Designing a minibinder against a Corynebacterium PadR domain protein

The surface this binder covers is mostly helical, a patch of prolines, alanines and aromatic rings bordered by charged side chains. It belongs to a Corynebacterium protein that contains the N-terminal domain of a PadR transcription regulator.

Target sequence: MTFPQPWIRAFMPTAVLRCLRDGPAHGYAIAQSLEALGFGRPKGGSLYPVLGKLEDAGFIEASWAPSESGPGRKTYAITTKGEAELADAHAMLDQLRASLLDAPTTRKDTK

Starting binder, 65 residues: SANLTPEERTRSRQVLIVYAIARKMAQMMPKFAWMLLEFGMEEIPPGDPELRALADRVKAEIKAK

Folding the sequences together gives this model.
Amino acid sequence: MTFPQPWIRAFMPTAVLRCLRDGPAHGYAIAQSLEALGFGRPKGGSLYPVLGKLEDAGFIEASWAPSESGPGRKTYAITTKGEAELADAHAMLDQLRASLLDAPTTRKDTK
Amino acid sequence: SANLTPEERTRSRQVLIVYAIARKMAQMMPKFAWMLLEFGMEEIPPGDPELRALADRVKAEIKAK
Repeated sequence: MTFPQPWIRAFMPTAVLRCLRDGPAHGYAIAQSLEALGFGRPKGGSLYPVLGKLEDAGFIEASWAPSESGPGRKTYAITTKGEAELADAHAMLDQLRASLLDAPTTRKDTK
Repeated sequence: SANLTPEERTRSRQVLIVYAIARKMAQMMPKFAWMLLEFGMEEIPPGDPELRALADRVKAEIKAK
């Protein structure tokens, strides 16, 4: 079972940070990790805007890892700020999960 | 909103959950909440202008910060 597309799309930044928690990675490796997490295989037109927004926000940064056959690959690494943001997102999602497990509550004051 | 297909209604509910989350995040994580909204707006059904208006208001609130 796959996640709903709006959730995949909206939470792709969270999933990218989760992937990068394990170490720096280039875009192709991030795409493979996203698929393994159940987010599907993002297209370049889907993934790279997310990477750009995360970089602009200071949650990831580009670095240049050595390559045996060129000037190196653009590799993304989570920053300390990104790690903190991911932890806060996980905490917020835990709270949301707890709320949803109580079943939809009416707005009336019942005990 | 008025005449959504069952498919569009399902899509709108899935997006609405994203916006509920983004609102909760906005106070502590405004940049992250903005990203949820920005990418989630791509999935709003064209037949749900009320959801679009909600998204625009939430984005304005976050941007004013």

Structures and outcomes here are computed rather than measured, with each effect resting on how a structure prediction model rates the interface. Each variant is made from the best design so far, called the template, and compared with it.

Phe39, in the binder's second helix, lies against target Arg9, Pro13, Pro49, Val50 and Lys53. What follows from changing phenylalanine 39 to glutamate?

Predicted binding is weaker, and the binder is no longer placed with confidence. Although positive charges are nearby, a carboxylate probably makes a poor substitute for a ring that covers proline and valine.

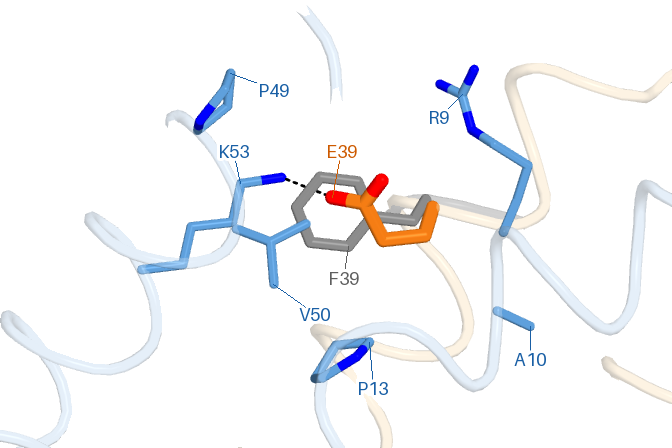
Phenylalanine 39 to glutamate near target Arg9, Pro13 and Lys53, with the old side chain gray, the new one orange and target residues blue. Only one of the repeated predictions is pictured each time, with dashes for its possible hydrogen bonds; the discussion ignores those that don't recur across predictions.

In the first helix, binder Gln14 touches target Pro4 and Pro6 and makes a backbone hydrogen bond with Trp7. How does glutamine 14 to methionine fare?

Computed binding goes down sharply, leaving no reliable pose. Methionine is similar in length but has no amide, so the likely cost is the hydrogen bond.

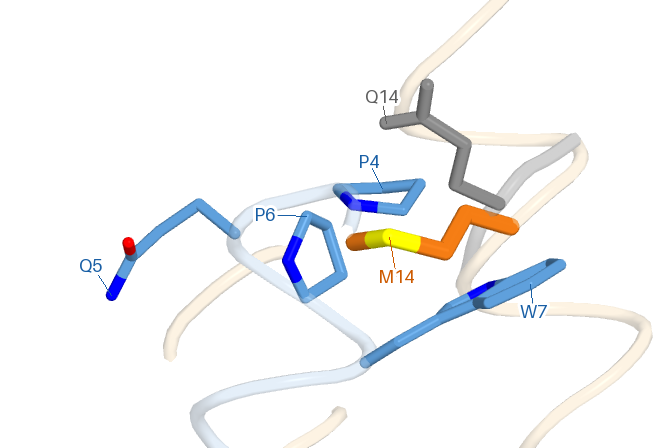
Glutamine 14 to methionine, overlaid on the template's pose, with target Pro4, Pro6 and Trp7.

Binder Val15 rests on target Pro6, while Phe39 covers the patch around target Pro13. What if valine 15 to isoleucine is paired with phenylalanine 39 to glutamine?

The pair gives a predicted loss and an uncertain placement. Removing the ring is a plausible cause, but the two edits cannot be separated.

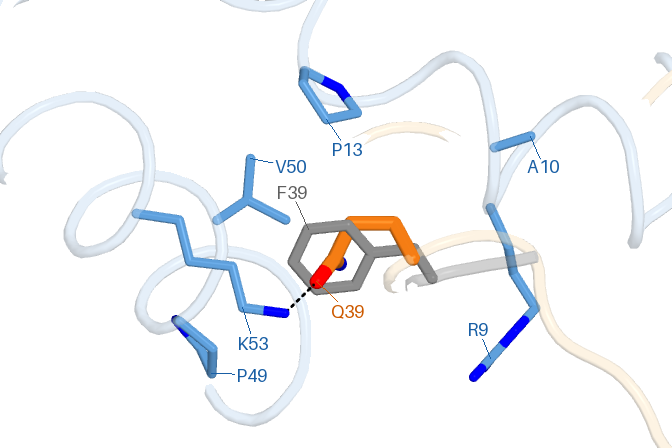
Phenylalanine 39 to glutamine, with target Arg9, Pro13, Val50 and Lys53.

Ile21, in the binder's first helix, meets target Phe11, Leu93 and Leu96. What does isoleucine 21 to glutamine do?

Predicted affinity is much lower, and no dependable contacts can be read. A polar amide among these oily side chains would probably give up water without finding hydrogen-bond partners.

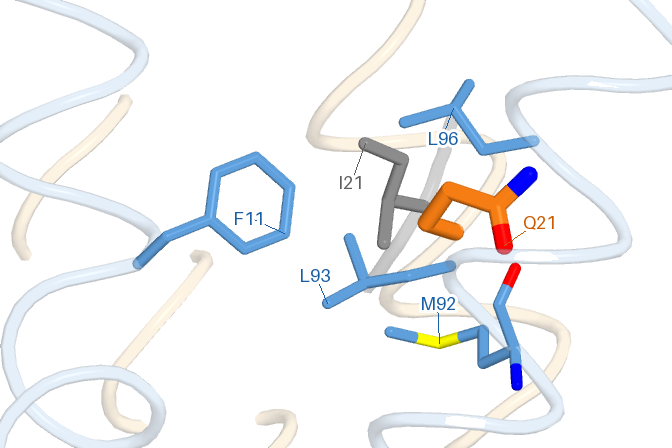
Isoleucine 21 to glutamine, with target Phe11, Leu93 and Leu96.

The ring of binder Phe39 sits by target Pro13, Pro49 and Val50. What is the effect of adding a hydroxyl, by changing phenylalanine 39 to tyrosine?

The predicted loss is large, and the binder's position becomes doubtful. Aromatic character alone seems insufficient: the site may lack either room or a polar partner for the hydroxyl.

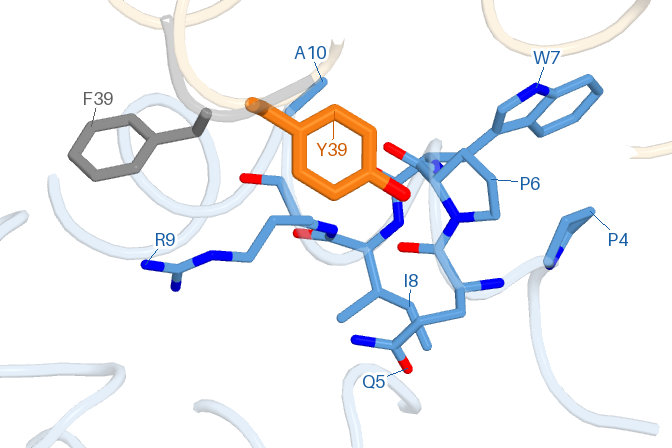
Phenylalanine 39 to tyrosine, overlaid on the template's pose, with target residues Pro4 through Ala10.

Glu43, in the binder's second helix, touches target Pro6. How does glutamate 43 to lysine compare?

Predicted binding is far weaker, with no trustworthy pose. Target Arg9 is close by, so reversing the charge may turn attraction into repulsion.

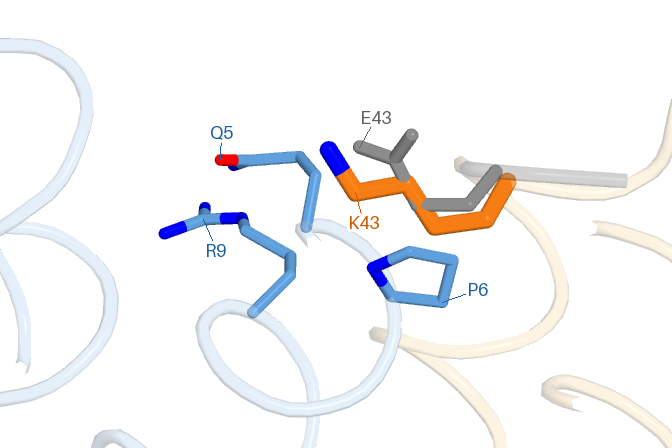
Glutamate 43 to lysine, overlaid on the template's pose, with target Gln5, Pro6 and Arg9.

Binder Val18 faces target Trp7 and Ala10 from the first helix. What comes of valine 18 to isoleucine?

Computed binding goes down steeply, and the arrangement of the complex is uncertain. Both residues are nonpolar and branched, which suggests a space too tight for an extra carbon.

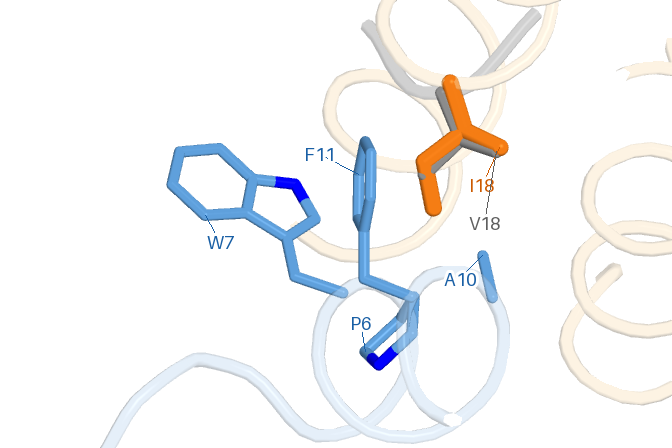
Valine 18 to isoleucine, overlaid on the template's pose, with target Trp7 and Ala10.

At binder Ile21, against target Phe11, Leu93 and Leu96, what happens with isoleucine 21 to threonine?

There is a large predicted loss, without a convincing placement. Threonine keeps the branching but is shorter and polar. Together with the glutamine result, this points to a need for nonpolar bulk.

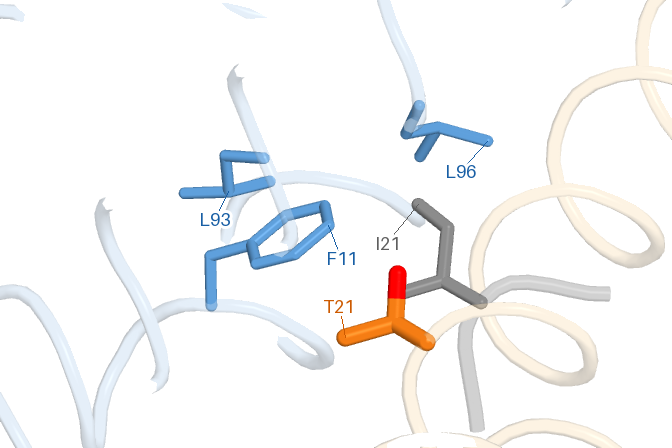
Isoleucine 21 to threonine, with target Phe11, Leu93 and Leu96.

From the second helix, binder Glu42 forms a salt bridge with target Arg9. Where does glutamate 42 to arginine lead?

Predicted affinity is far lower, and the pose is unreliable. The edit presumably replaces a pair of opposite charges with arginines that repel each other.

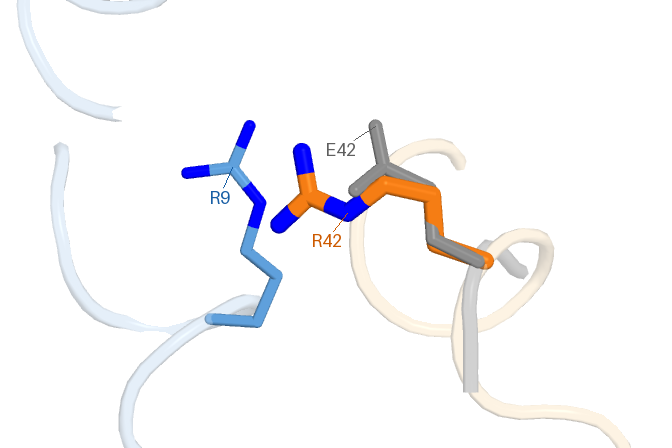
Glutamate 42 to arginine, overlaid on the template's pose, with target Arg9.

Ile17, in the binder's first helix, leans on target Trp7. How does isoleucine 17 to leucine turn out?

Predicted binding is about the same, so the template keeps isoleucine. Leucine still touches Trp7, suggesting that either shape can cover the ring. Elsewhere, binder Met29 reaches target Met92, and binder Leu36 loses contact with target Ala10.

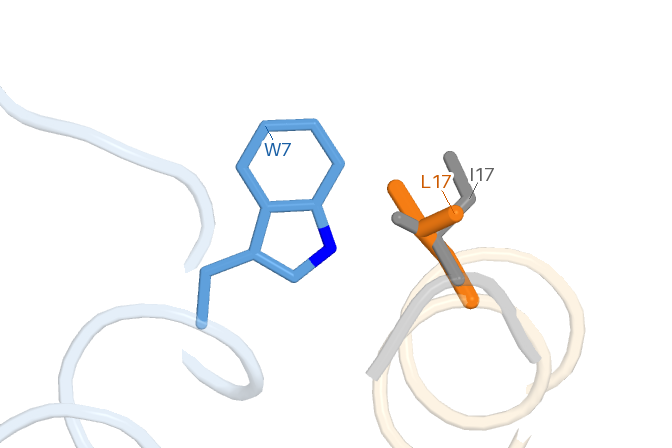
Isoleucine 17 to leucine, with target Trp7.

Binder Lys31, in the second helix, touches target Ala57 and Phe59 and lies near the like charge of Lys81. What does lysine 31 to tyrosine bring?

Computed binding stays roughly level, and the edit is not kept. Tyrosine retains the contacts with Ala57 and Phe59 and removes the positive charge, so any repulsion from Lys81 probably costs little.

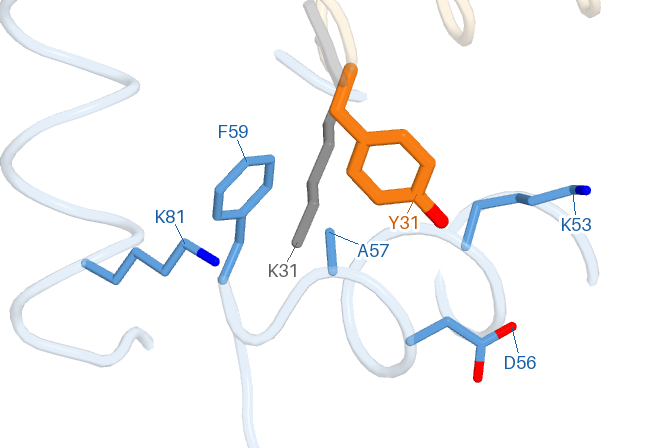
Lysine 31 to tyrosine, with target Ala57, Phe59 and Lys81.

With binder Lys31 beside target Phe59, and binder Phe39 beside target Arg9 and Pro13, what results from lysine 31 to arginine plus phenylalanine 39 to histidine?

Predicted binding is much weaker, and the binder has no well-defined position. Neither edit is tested alone, though a poor fit for the smaller, more polar histidine would agree with the other variants at position 39.

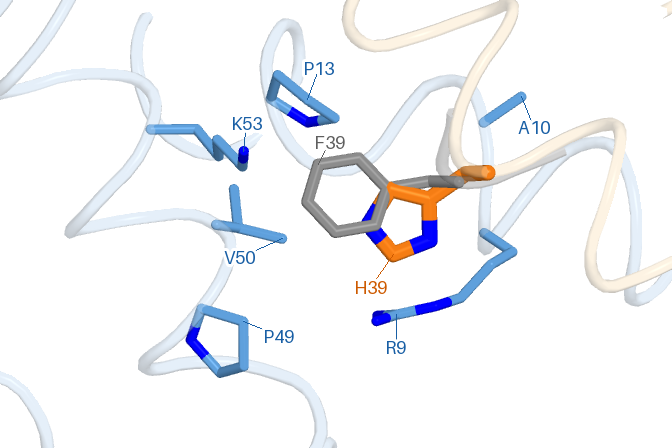
Phenylalanine 39 to histidine, overlaid on the template's pose, with target Arg9, Pro13 and Val50.

Leu36, in the binder's second helix, contacts target Ala10 and Phe11. What follows from leucine 36 to threonine?

Predicted binding is stronger, and this variant becomes the template. Threonine touches the same residues, while binder Met29 gains target Met92 and binder Met25 loses target Ala89. A smaller side chain may let the helices settle more comfortably, though the contacts do not establish this.

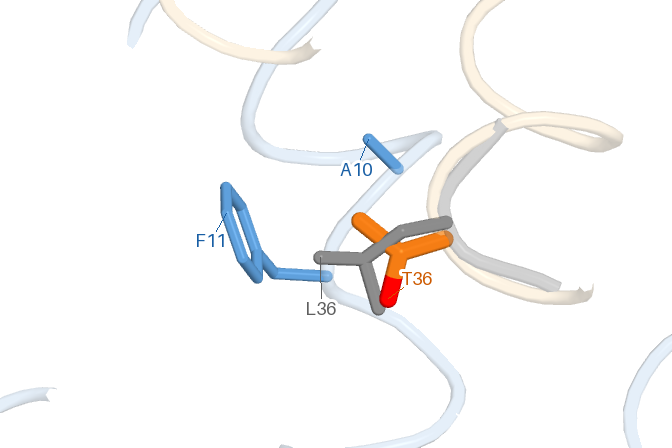
Leucine 36 to threonine, with target Ala10 and Phe11.

A helical turn away, binder Phe32 touches target Pro13, Thr14, Leu17, Phe59, Glu85 and Ala89. How does phenylalanine 32 to leucine fare?

The predicted gain is large, and Leu32 joins Thr36 in the template. Leucine keeps only Pro13 and Glu85 as partners and adds a backbone hydrogen bond with Glu85, while binder Glu43 loses a contact with target Gln5. The ring may be too bulky for this site, since touching many neighbours need not mean fitting well among them.

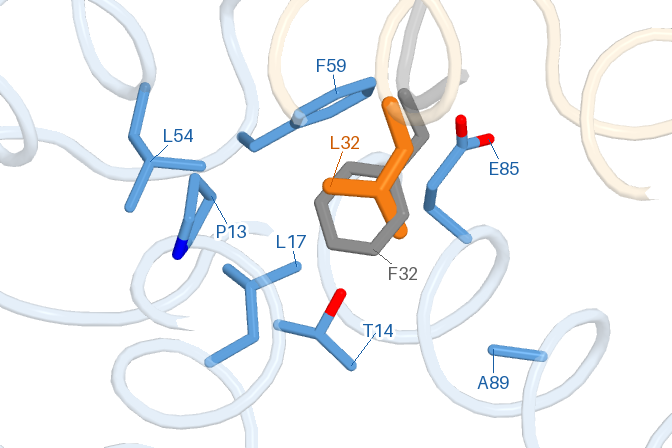
Phenylalanine 32 to leucine, with target Pro13, Phe59, Glu85 and Ala89.

In this template, binder Met28 ends the first helix against target Asp88. What does methionine 28 to lysine do?

Predicted affinity is essentially unchanged, and methionine stays. The lysine only grazes Asp88, so the opposite charges apparently do not form a steady pair.

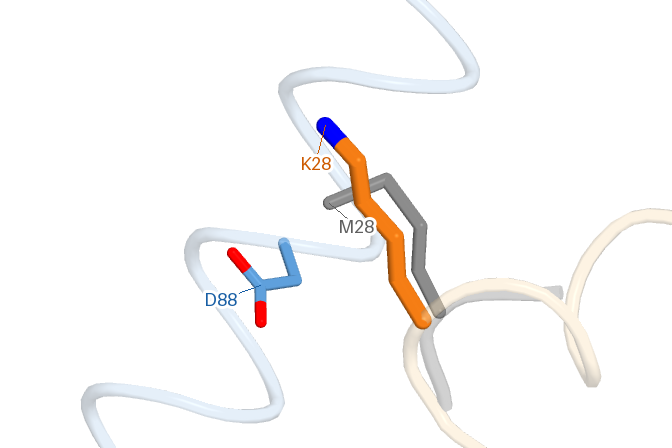
Methionine 28 to lysine, with target Asp88.

Binder Lys59, in the third helix, has no lasting contact with the target. What is the effect of lysine 59 to leucine?

Computed binding goes down. Leucine also stays clear of the target, so the contacts do not explain the loss; an effect on the binder's own fold is possible.

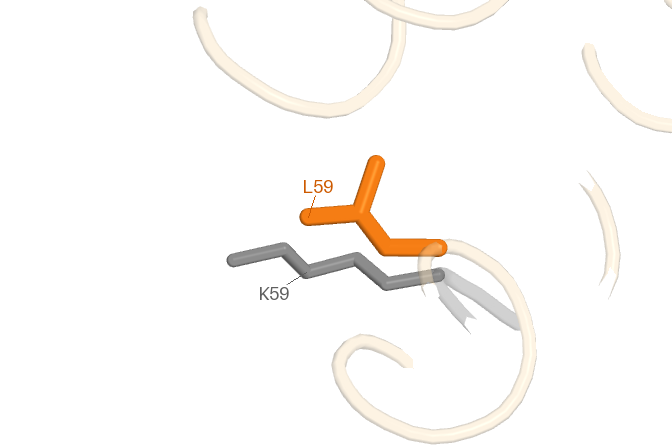
Lysine 59 to leucine, with no target residue near enough to draw.

Ala2 lies in the binder's opening loop, off the interface. What comes of alanine 2 to proline?

Predicted binding hardly moves, and the template is retained. Proline makes no regular target contact either, and stiffening this end of the chain seems to matter little.

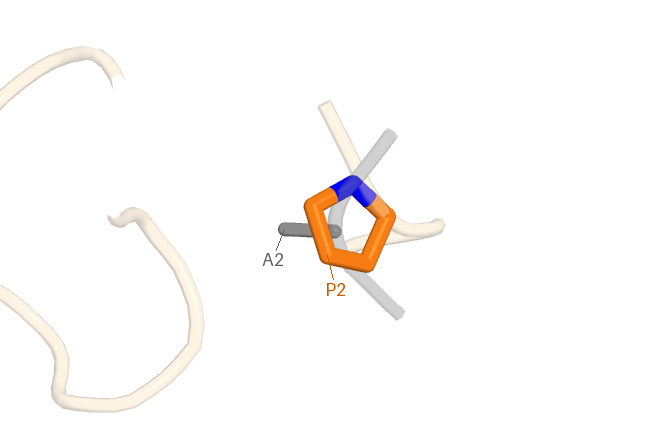
Alanine 2 to proline, with no target residue in range.

In the first helix, binder Tyr19 has no consistent target partner, while Met28 touches target Asp88. What happens when tyrosine 19 to valine accompanies methionine 28 to lysine?

Predicted affinity is higher, and both edits enter the template. Lys28 now forms a salt bridge with Asp88, whereas Val19 remains off the interface. Because the lysine alone makes little difference on the same template, the gain appears to need the valine, by itself or in combination. It may adjust how the first helix sits and so help the charges meet.

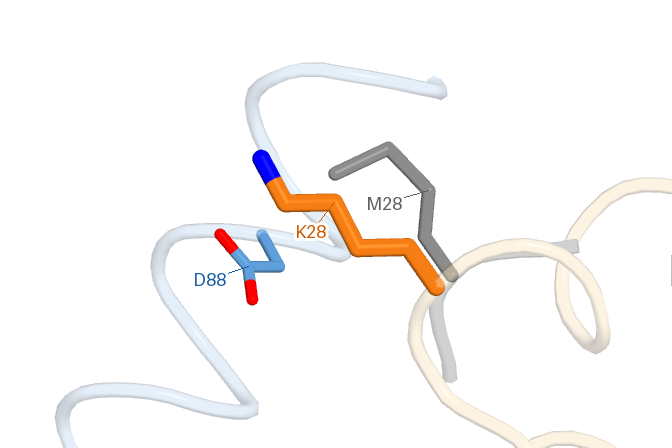
Methionine 28 to lysine in the paired variant, with target Asp88.

Binder Thr10 and Gln27, also in the first helix, do not steadily engage the target. How does threonine 10 to valine with glutamine 27 to glutamate compare?

Computed binding holds about steady, and neither edit is carried forward. The new side chains also lack lasting target contacts, which probably accounts for the result.

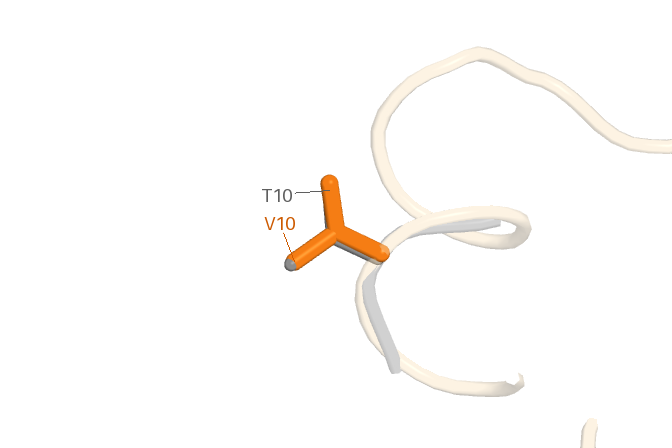
Threonine 10 to valine, with no target residue close enough to show.

The best design overall combines tyrosine 19 to valine, methionine 28 to lysine, phenylalanine 32 to leucine and leucine 36 to threonine. Its predicted binding is far stronger than that of the starting binder, and its interface is modelled with confidence.

Its sequence: SANLTPEERTRSRQVLIVVAIARKMAQKMPKLAWMTLEFGMEEIPPGDPELRALADRVKAEIKAK

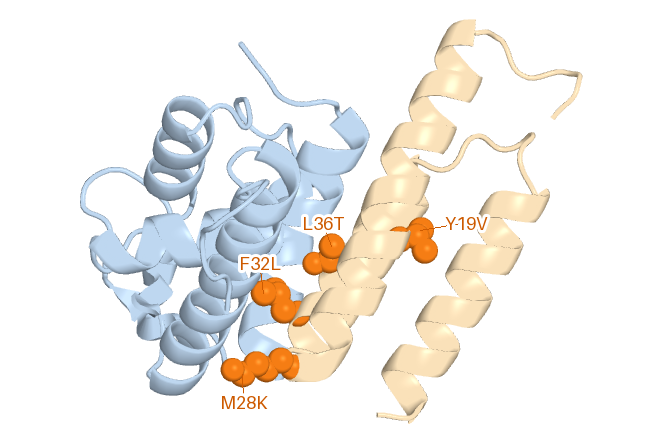
The whole final complex, with the target pale blue, the binder pale orange and side chains that differ from the start as orange spheres.

For this target, the predictions favor a closely fitted, largely nonpolar centre carried by the binder's first two helices. On the first, they favor Gln14 for its hydrogen bond with target Trp7, a compact Val18 against target Trp7 and Ala10, and a hydrophobic Ile21 against target Phe11 and Leu96. Position 17 accepts isoleucine or leucine. On the second helix, they prefer the smaller options, leucine at 32 and threonine at 36, along with phenylalanine at 39 over target Pro13, Pro49 and Val50.

Around that centre, the predictions favor complementary charges: binder Glu42 and Glu43 near target Arg9, and binder Lys28, accompanied by Val19, opposite target Asp88. Binder Met29, Met35 and Glu38 also sit in the modelled interface, the last bridging to target Lys53, but no variant tests them. The changes to avoid, by these predictions, are polar groups at binder positions 21 and 39, added bulk at 18, loss of the amide at 14, positive charges facing target Arg9, and leucine in place of binder Lys59.